# Fitting a minibinder to a 3-keto-disaccharide hydrolase domain

How does a small protein grip a surface where greasy side chains, bare backbone and charged groups lie side by side? Covering nonpolar atoms releases ordered water, but burying a polar group costs energy unless it finds a new partner. Our target, a 3-keto-disaccharide hydrolase domain-containing protein from Chloroflexota, poses this problem on a patch of β-strands and loops.

The target sequence, possibly one domain of the protein: MNRLRWLLPLLLLALAASACQSYRIADLLTQSGDALFKDDFSDPTSGWARSVSSSGAMDYFGGGFRIWVDTTDYDLWSTPGLNFRDVRIETDVYMIGGPFENRFGLLCRYRDARDYYFFIISSDGYYGIGKLSGGLRSLLGQTMMAYSPAITQGVAINHLRADCVGETLTLYVNGQPVGMAQDADLPDGDVGLLAGTFEQPGTDAVFDNFVVIKP

The starting binder, 91 residues long: MESRILGHEVIEIEENALYIEVEYEDEPEPIIYYAIADDDQDEDAVEVEVLDSDTGELLAVYGLNDPGLSEYEKVLIKFHLRKHGFLPPVR

The predicted pose of the binder on its target:
Amino acid sequence: MNRLRWLLPLLLLALAASACQSYRIADLLTQSGDALFKDDFSDPTSGWARSVSSSGAMDYFGGGFRIWVDTTDYDLWSTPGLNFRDVRIETDVYMIGGPFENRFGLLCRYRDARDYYFFIISSDGYYGIGKLSGGLRSLLGQTMMAYSPAITQGVAINHLRADCVGETLTLYVNGQPVGMAQDADLPDGDVGLLAGTFEQPGTDAVFDNFVVIKP
Amino acid sequence: MESRILGHEVIEIEENALYIEVEYEDEPEPIIYYAIADDDQDEDAVEVEVLDSDTGELLAVYGLNDPGLSEYEKVLIKFHLRKHGFLPPVR
């Protein structure tokens, strides 16, 4: 009985040390530019969160991943259920419906529905970098979304890249850097896709060629 | 006013072409877009034949960027062409 009670704390410590060691070893075994995760959405069991409700839908759709938001001032998002530190995230986004006053983009450092970084564009040519912190949404380094000529407006296709590296958050649209912010609150977490609405419902976006790269 | 697209999928793949079925809110039957690409992945060289889904009747012929296709139709056709390697990556 005493030997078993003594061995249990050691086993728990060994498991914790093993997890830390494995995490550091994985960092040493990957190089800048390595793909950490890829999804072309051809496999509908690849693990992205899916939903259908009165607020909209998130699902695999025609070989991409669709987010449709049918409620005003509302976000839907999906994550693949992974965990990262520093990342470069890339995706293609196809605007397939709804108002041009919309938002869609990427997440990083996602901990839960109340805590993550986001990188968004609108079909009327604006971008934002921000966070949810304790459920409170704010932009970082800007008071409102800002215009960029790098964004292809309207019913269009855009390539998005988000770098979440250390405390620096950088958004690229169609290969051009459009914004940068600094924040120290969230050191790690999941990646994801987001779409949302402002005053009109119906934002409808399809994402494809999602990749997470070691910066 | 353009009819809302309810669904789309590739129903047949050929060497240099796709049959894309599109469902519209205001149409009782889907419309088929037969998108024919060339070897150079040149989006301006893509031809789109609009087909009746029941009869296969040719309804119209457009270039991919012609104004006869709605902007939504152009984006969806480009999505499927790119997914099958008939157009270059978005970057």

Every structure here is predicted, and every shift in binding is a computational model's judgment of those structures, not a measurement. Each variant is built from, and compared with, the best design so far, called the template. Changes are always in the binder, whose helix lies across the site, with its first strand and C-terminal loop also touching the target.

## 1. Positions 6, 78, 79 and 91

Changing leucine 6 to valine, lysine 78 to methionine, phenylalanine 79 to glutamate and arginine 91 to glutamine is predicted to destabilize the complex severely. No reliable binding geometry emerges.

In the template, Phe79 projects from the helix onto target Gly62, Gly63, Gly64, Tyr94, Val206 and Asp208. Glutamate would put a negative charge beside that aspartate, a plausible cause, though not an isolated one. The other changes disturb smaller contacts: binder Leu6 with target Phe61, Lys78 with target Ile157, and Arg91 with target His159.

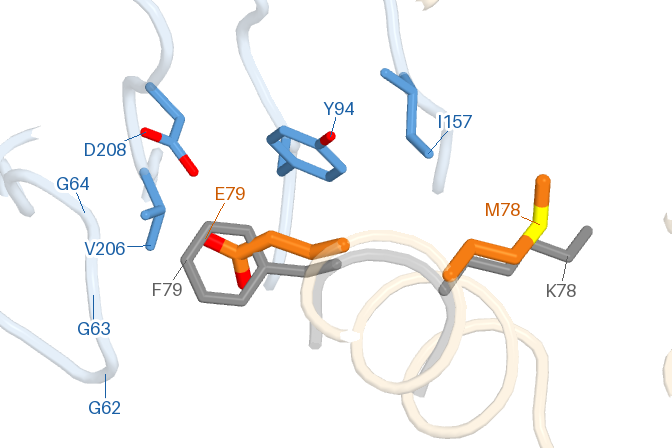
Phenylalanine 79 to glutamate and lysine 78 to methionine near target Tyr94, Ile157 and Asp208, with old side chains gray, new ones orange and target residues blue. Here and below, any dashes link polar atoms that lie close in one sampled model; the text follows the consensus of the predictions, so the two can differ.

## 2. Position 90

Valine 90 to threonine is predicted to destabilize the complex. Val90, in the C-terminal loop, rests against target Asp92, Ile157 and His159. Threonine has nearly the same shape, with a hydroxyl replacing a methyl. It hydrogen-bonds to Asp92 but leaves the other two, which suggests that the new bond does not repay the lost nonpolar contact.

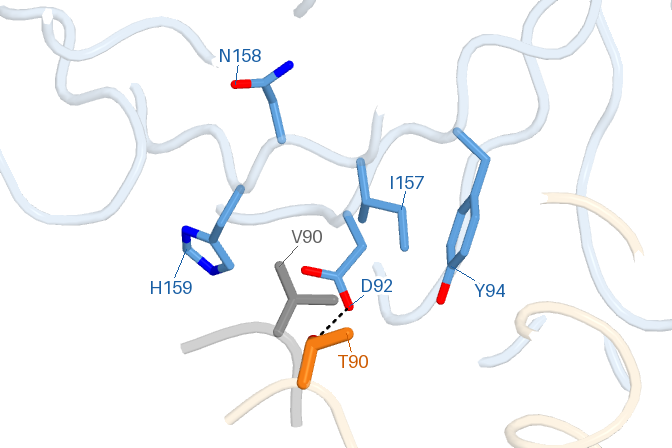
Valine 90 to threonine beside target Asp92, Ile157 and His159.

## 3. Positions 71, 72, 79 and 82

Glutamate 71 to phenylalanine, tyrosine 72 to threonine, phenylalanine 79 to valine and arginine 82 to glutamate together are predicted to destabilize the complex greatly.

All lie on the helix. In the template, Glu71 touches target Val155, Tyr72 covers target Ile96, Gly97 and Val155, and Arg82 hydrogen-bonds to target Tyr94. Replacing rings with short, β-branched residues may both remove contact and weaken the helix, but the variant cannot be placed with confidence.

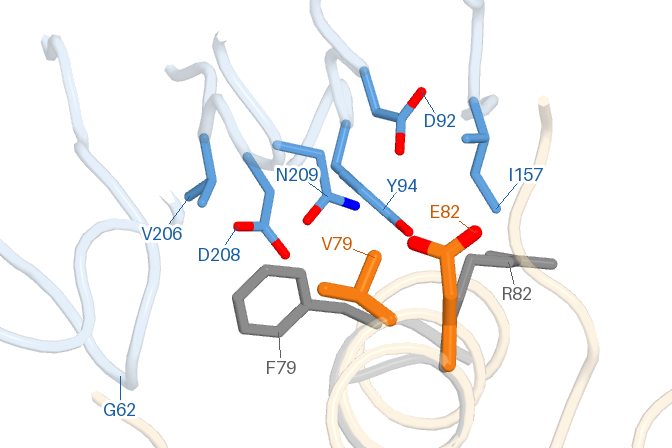
Phenylalanine 79 to valine and arginine 82 to glutamate, overlaid on the template's pose near target Tyr94, Val206 and Asp208.

## 4. Positions 78, 79, 82 and 83

This variant changes lysine 78 to leucine, phenylalanine 79 to isoleucine, arginine 82 to lysine and lysine 83 to methionine. A large destabilization is predicted, with no dependable pose.

The template's Lys83, on the helix, forms a salt bridge with target Asp208 and hydrogen-bonds to the backbone of target Asp40 and Gly63. Methionine has similar length but no charge or hydrogen-bond donor. That loss may matter, although the neighboring changes could share the blame.

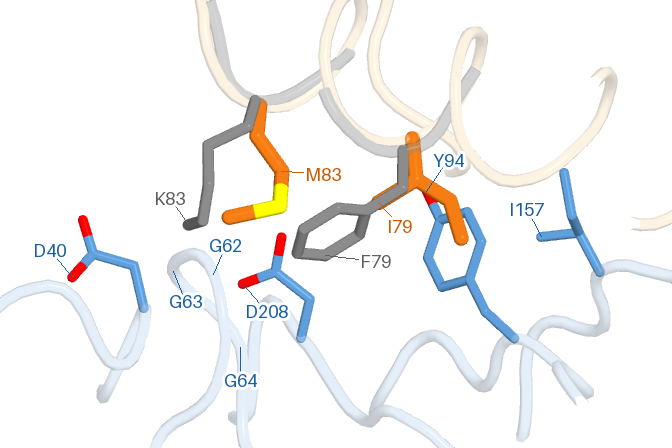
Lysine 83 to methionine and phenylalanine 79 to isoleucine, overlaid on the template's pose near target Asp40, Gly63, Tyr94 and Asp208.

## 5. Positions 8, 71, 82 and 83

With histidine 8 to tyrosine, glutamate 71 to isoleucine, arginine 82 to alanine and lysine 83 to aspartate, the complex is predicted to be far less stable.

His8, on the first strand, lies against target Phe61 and Gly62 in the template. The variant's own contacts are uncertain. Phe79 is intact, so the trouble lies elsewhere, perhaps in Asp83, which would face target Asp208 with a like charge.

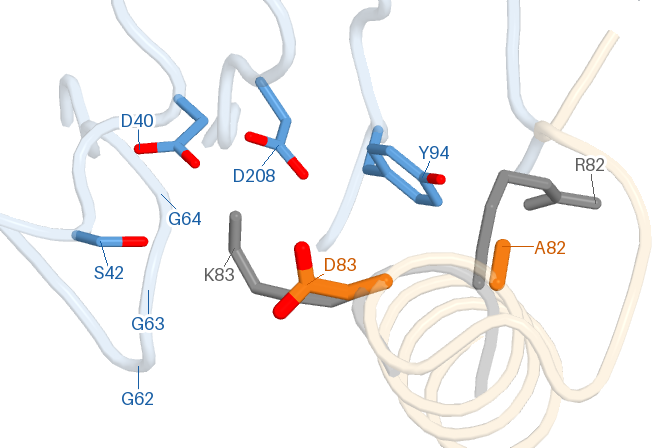
Lysine 83 to aspartate and arginine 82 to alanine, overlaid on the template's pose near target Asp40, Tyr94 and Asp208.

## 6. Position 76

Leucine 76 to tyrosine is predicted to leave stability essentially unchanged. This helix leucine only grazes target Ile96, whereas the larger ring settles against it. There seems to be room here, but filling it brings no clear benefit, and the template keeps leucine.

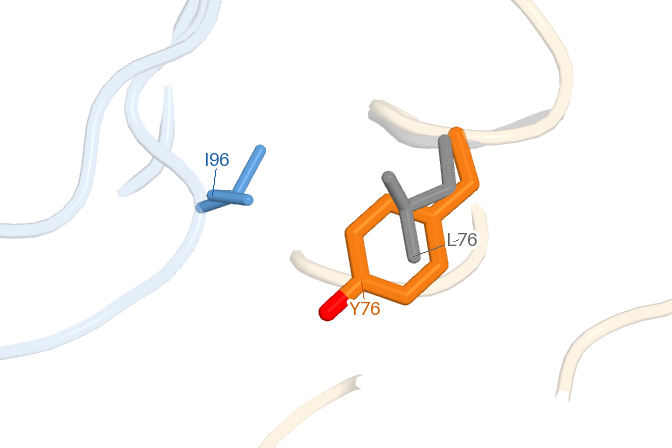
Leucine 76 to tyrosine next to target Ile96.

## 7. Positions 8, 15, 75 and 90

Histidine 8 to leucine, glutamate 15 to aspartate, valine 75 to glycine and valine 90 to alanine are together predicted to destabilize the complex sharply, leaving no trustworthy pose.

Binder Glu15 sits in a loop without lasting target contact. Val75, however, fits against target Tyr94, Val155, Ala156 and Ile157. Glycine would empty that space and loosen the helix, while alanine trims the contact at position 90. Lost nonpolar packing is a reasonable inference.

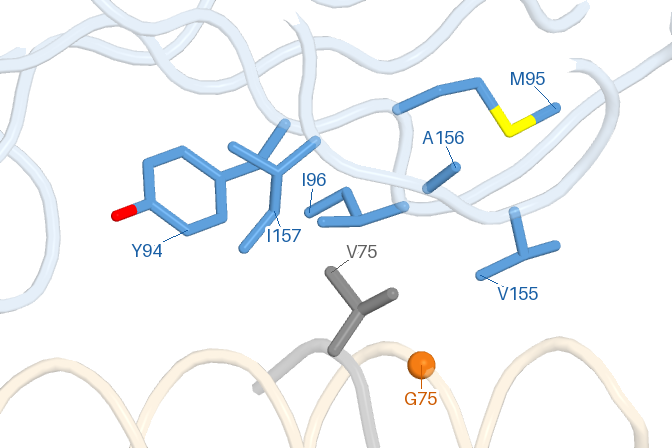
Valine 75 to glycine among target Tyr94, Val155, Ala156 and Ile157.

## 8. Positions 4, 8 and 76

Combining arginine 4 to valine, histidine 8 to asparagine and leucine 76 to tyrosine is predicted to destabilize the complex.

Arg4, in the N-terminal loop, brushes target Trp68, while neither Val4 nor Asn8 keeps steady contact. Binder Tyr76 reaches target Phe61 and Ile96, and Phe79 slips off target Gly63. Since Tyr76 alone is neutral, suspicion falls on the N-terminal changes, or on their combination with it.

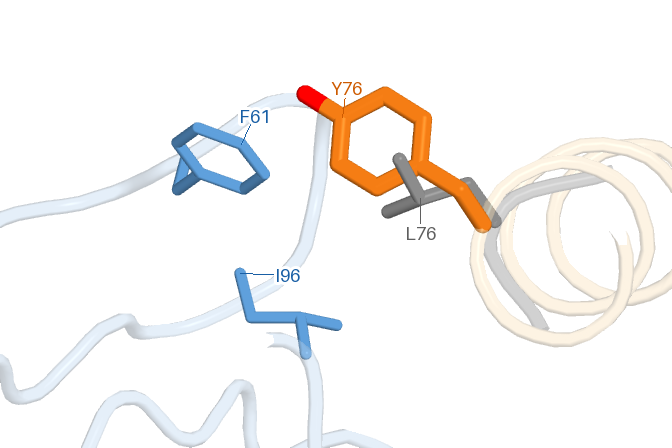
Leucine 76 to tyrosine with target Phe61 and Ile96.

## 9. Positions 22, 30, 60 and 79

Valine 22 to leucine, proline 30 to aspartate, alanine 60 to glutamate and phenylalanine 79 to alanine give a large predicted destabilization.

Only position 79 has steady target contact in the template, and a methyl group cannot cover what the ring does. This is the simplest explanation for the failure to find a convincing pose, though the other changes, in two strands and a loop, could disturb the binder's fold.

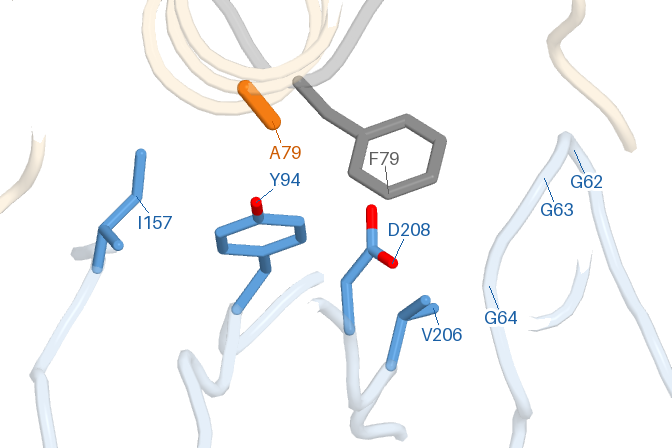
Phenylalanine 79 to alanine over target Gly62 to Gly64, Tyr94, Val206 and Asp208.

## 10. Position 90

Changing valine 90 to histidine is predicted to make the complex less stable. The ring touches target Ile157, Asn158 and His159, and hydrogen-bonds to target Asn174 and the Ile157 backbone. Meanwhile, contact with target Asp92 disappears, as does the bond from binder Arg82 to target Tyr94. As with threonine, added hydrogen bonds apparently fail to replace valine's compact, nonpolar fit.

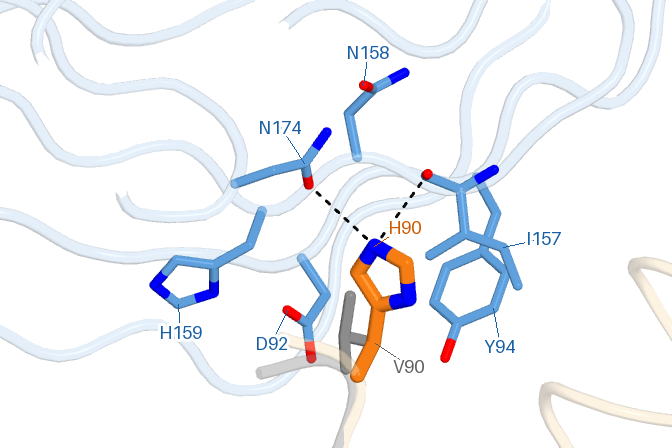
Valine 90 to histidine near target Asp92, Ile157, Asn158, His159 and Asn174.

## 11. Positions 75, 79 and 91

Valine 75 to lysine, phenylalanine 79 to tyrosine and arginine 91 to tyrosine are predicted to destabilize the complex heavily.

Lysine would bring a long, charged chain into the nonpolar patch around target Val155 and Ile157. Tyr79 would need room and a partner for its hydroxyl, and Tyr91 alters the contact with target His159. With the binding geometry unresolved, these remain possibilities.

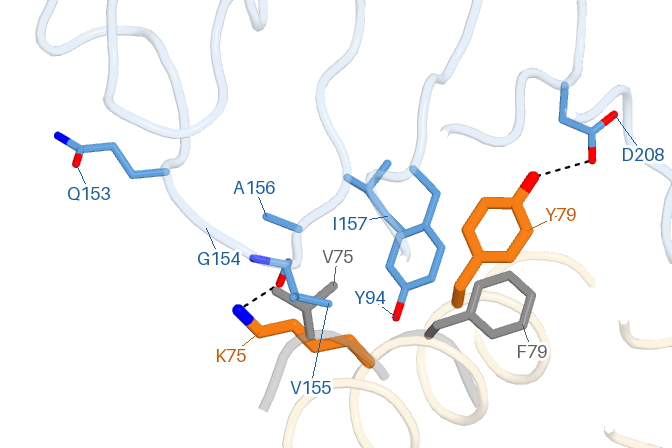
Phenylalanine 79 to tyrosine and valine 75 to lysine near target Tyr94, Val155, Ile157 and Asp208.

## 12. Position 79

For phenylalanine 79 to leucine, predicted stability stays about level. Leucine keeps contact with target Tyr94 and Val206 while giving up the glycines and Asp208. An aromatic ring therefore seems dispensable, and the nonpolar contact that remains may be what counts. The template retains phenylalanine.

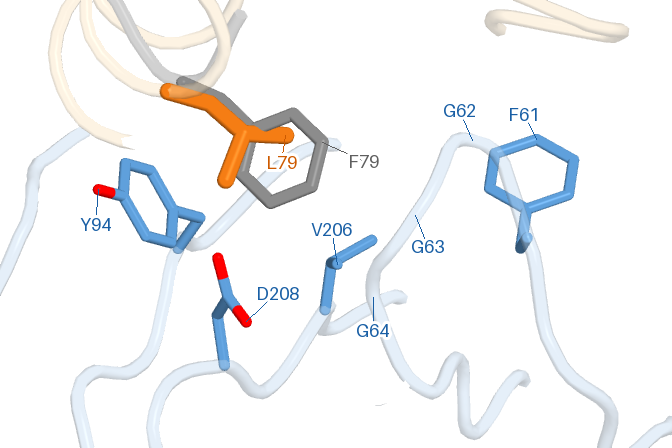
Phenylalanine 79 to leucine beside target Gly62 to Gly64, Tyr94 and Val206.

## 13. Positions 6, 76 and 83

Leucine 6 to arginine, leucine 76 to phenylalanine and lysine 83 to tyrosine are predicted to destabilize the complex profoundly, and no credible pose results.

Position 76 has already tolerated a ring. Likelier causes are the charge introduced near target Phe61 at position 6, or the loss of Lys83, since tyrosine cannot reproduce its salt bridge with target Asp208.

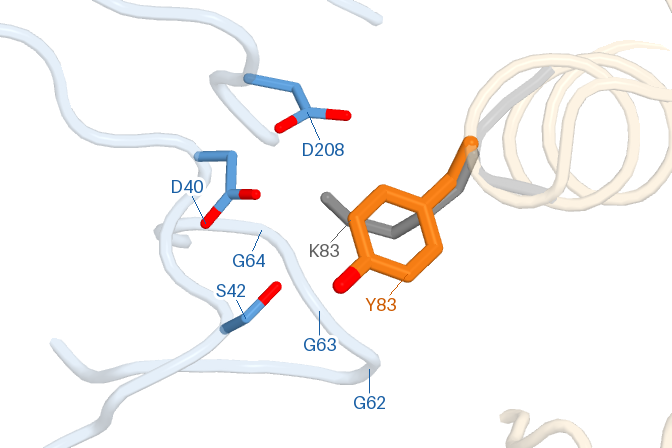
Lysine 83 to tyrosine, overlaid on the template's pose near target Asp40, Gly63 and Asp208.

## 14. Positions 76, 79 and 91

Together, leucine 76 to valine, phenylalanine 79 to tryptophan and arginine 91 to tryptophan are predicted to destabilize the complex.

Trp79 covers much the same surface as phenylalanine and hydrogen-bonds to target Asp208. Trp91 spreads over target His159, Asn174 and Gly175, while Val76 loses touch. Elsewhere, binder Lys78, Arg82 and Val90 part from target Ile157, Tyr94 and His159, respectively. The bulky rings may gain their contacts by displacing their neighbors.

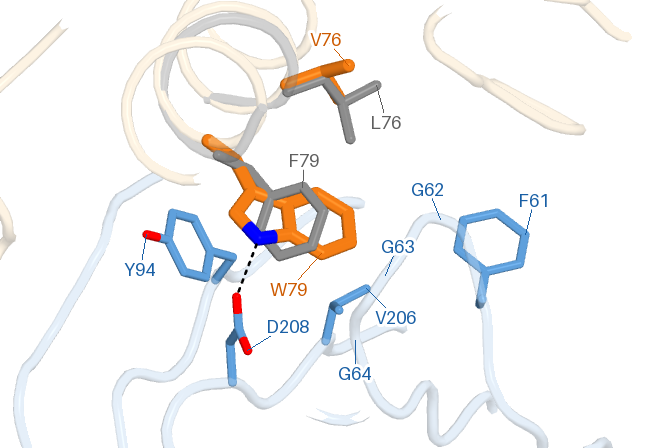
Phenylalanine 79 to tryptophan and leucine 76 to valine near target Phe61, Tyr94, Val206 and Asp208.

## 15. Position 82

Arginine 82 to isoleucine is predicted to stabilize the complex. The hydrogen bond to target Tyr94 gives way to a glancing contact, and distant binder His8 gains a hydrogen bond to the backbone of target Phe61.

The local contacts do not readily explain the gain. Perhaps a compact, nonpolar residue costs less to hold beside the ring than a flexible, charged one. Ile82 enters the template.

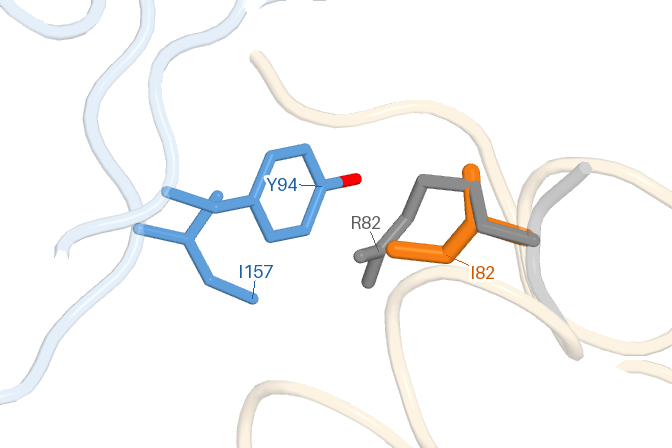
Arginine 82 to isoleucine beside target Tyr94 and Ile157.

## 16. Positions 2, 5 and 72

Glutamate 2 to tyrosine, isoleucine 5 to valine and tyrosine 72 to lysine are jointly predicted to stabilize the complex.

Position 2, in the N-terminal loop, has no steady contact before or after. On the first strand, Val5 keeps target Phe61 and adds Ile96. Lys72 only skims target Ile96 and Val155, where tyrosine lay closely. These mixed shifts do not identify a cause, and all three changes carry forward.

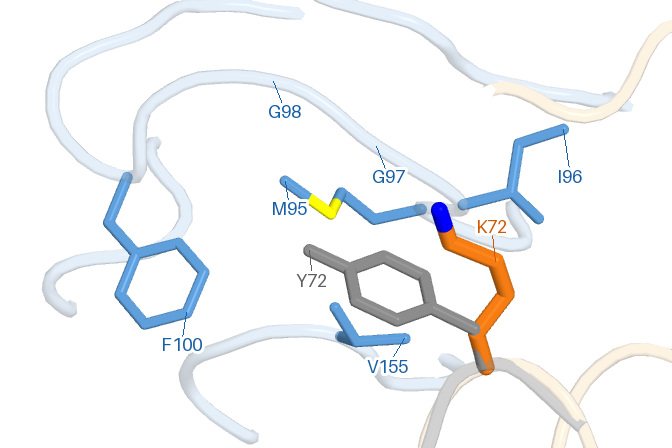
Tyrosine 72 to lysine near target Ile96, Gly97 and Val155.

## 17. Positions 5, 8, 41 and 72

With valine 5 to isoleucine, histidine 8 to serine, glutamine 41 to methionine and lysine 72 to tyrosine, the complex is predicted to become more stable.

Restored Tyr72 again covers target Ile96, Gly97 and Val155. Ser8 gives up histidine's hydrogen bond and its contact with target Gly62, but still touches target Phe61, as do Ile5 and now Leu76. Ile5 leaves target Ile96, and Phe79 trades target Gly63 for Gly62. Met41, in a loop, makes no lasting contact.

Binder Ile5 and Leu6 now form backbone hydrogen bonds with target Arg66. A smaller residue 8 may let the strand approach, though no change is isolated. This variant becomes the template.

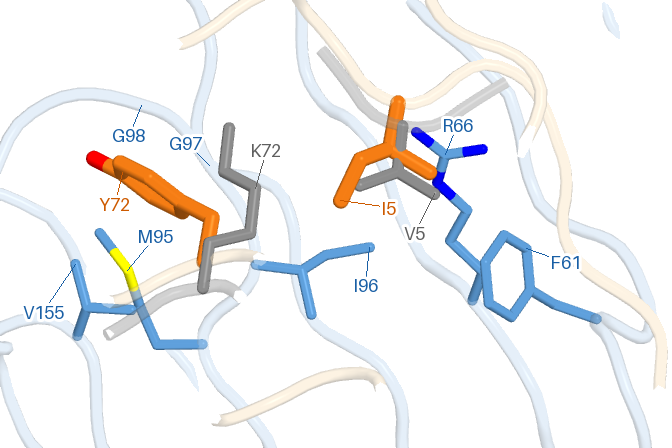
Valine 5 to isoleucine and lysine 72 to tyrosine with target Phe61, Arg66, Ile96, Gly97 and Val155.

## The resulting design

Variant 17 is the best overall: MYSRILGSEVIEIEENALYIEVEYEDEPEPIIYYAIADDDMDEDAVEVEVLDSDTGELLAVYGLNDPGLSEYEKVLIKFHLIKHGFLPPVR

It differs from the start by Tyr2, Ser8, Met41 and Ile82, and is predicted to form a much more stable complex, with a confidently modelled interface. Here binder Tyr2 hydrogen-bonds to the backbone of target Ile96, Ile82 rests on target Tyr94, and Arg91 forms a salt bridge with target Glu90.

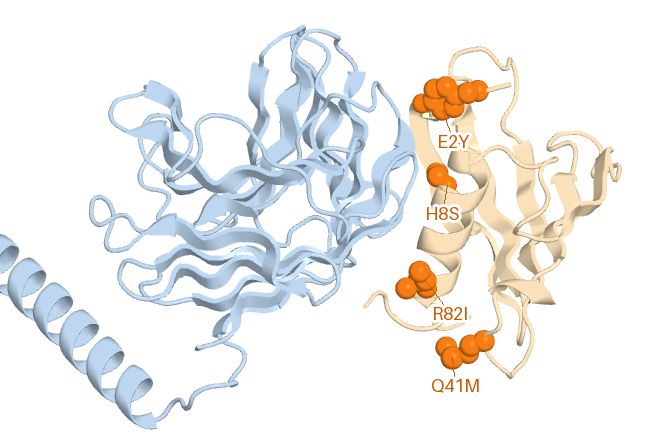
The final complex, with the target pale blue, the binder pale orange and side chains that differ from the start as orange spheres.

## What this target wants

The predictions favor a helix with a nonpolar face against target Tyr94, Val155, Ile157 and Val206. That means valine at binder position 75, phenylalanine or leucine at 79, and isoleucine over arginine at 82. Tyr72 covers target Ile96, though a variant with lysine there also fares well.

Around this core, they favor Lys83 facing target Asp208, compact Val90 against target Ile157 and His159, and a first strand that covers target Phe61 and bonds through its backbone to target Arg66.

They disfavor threonine or histidine at 90, despite the added hydrogen bonds. They also argue against glycine or lysine at 75, small or charged residues at 79, and replacing Lys83, although that evidence comes only from combined changes.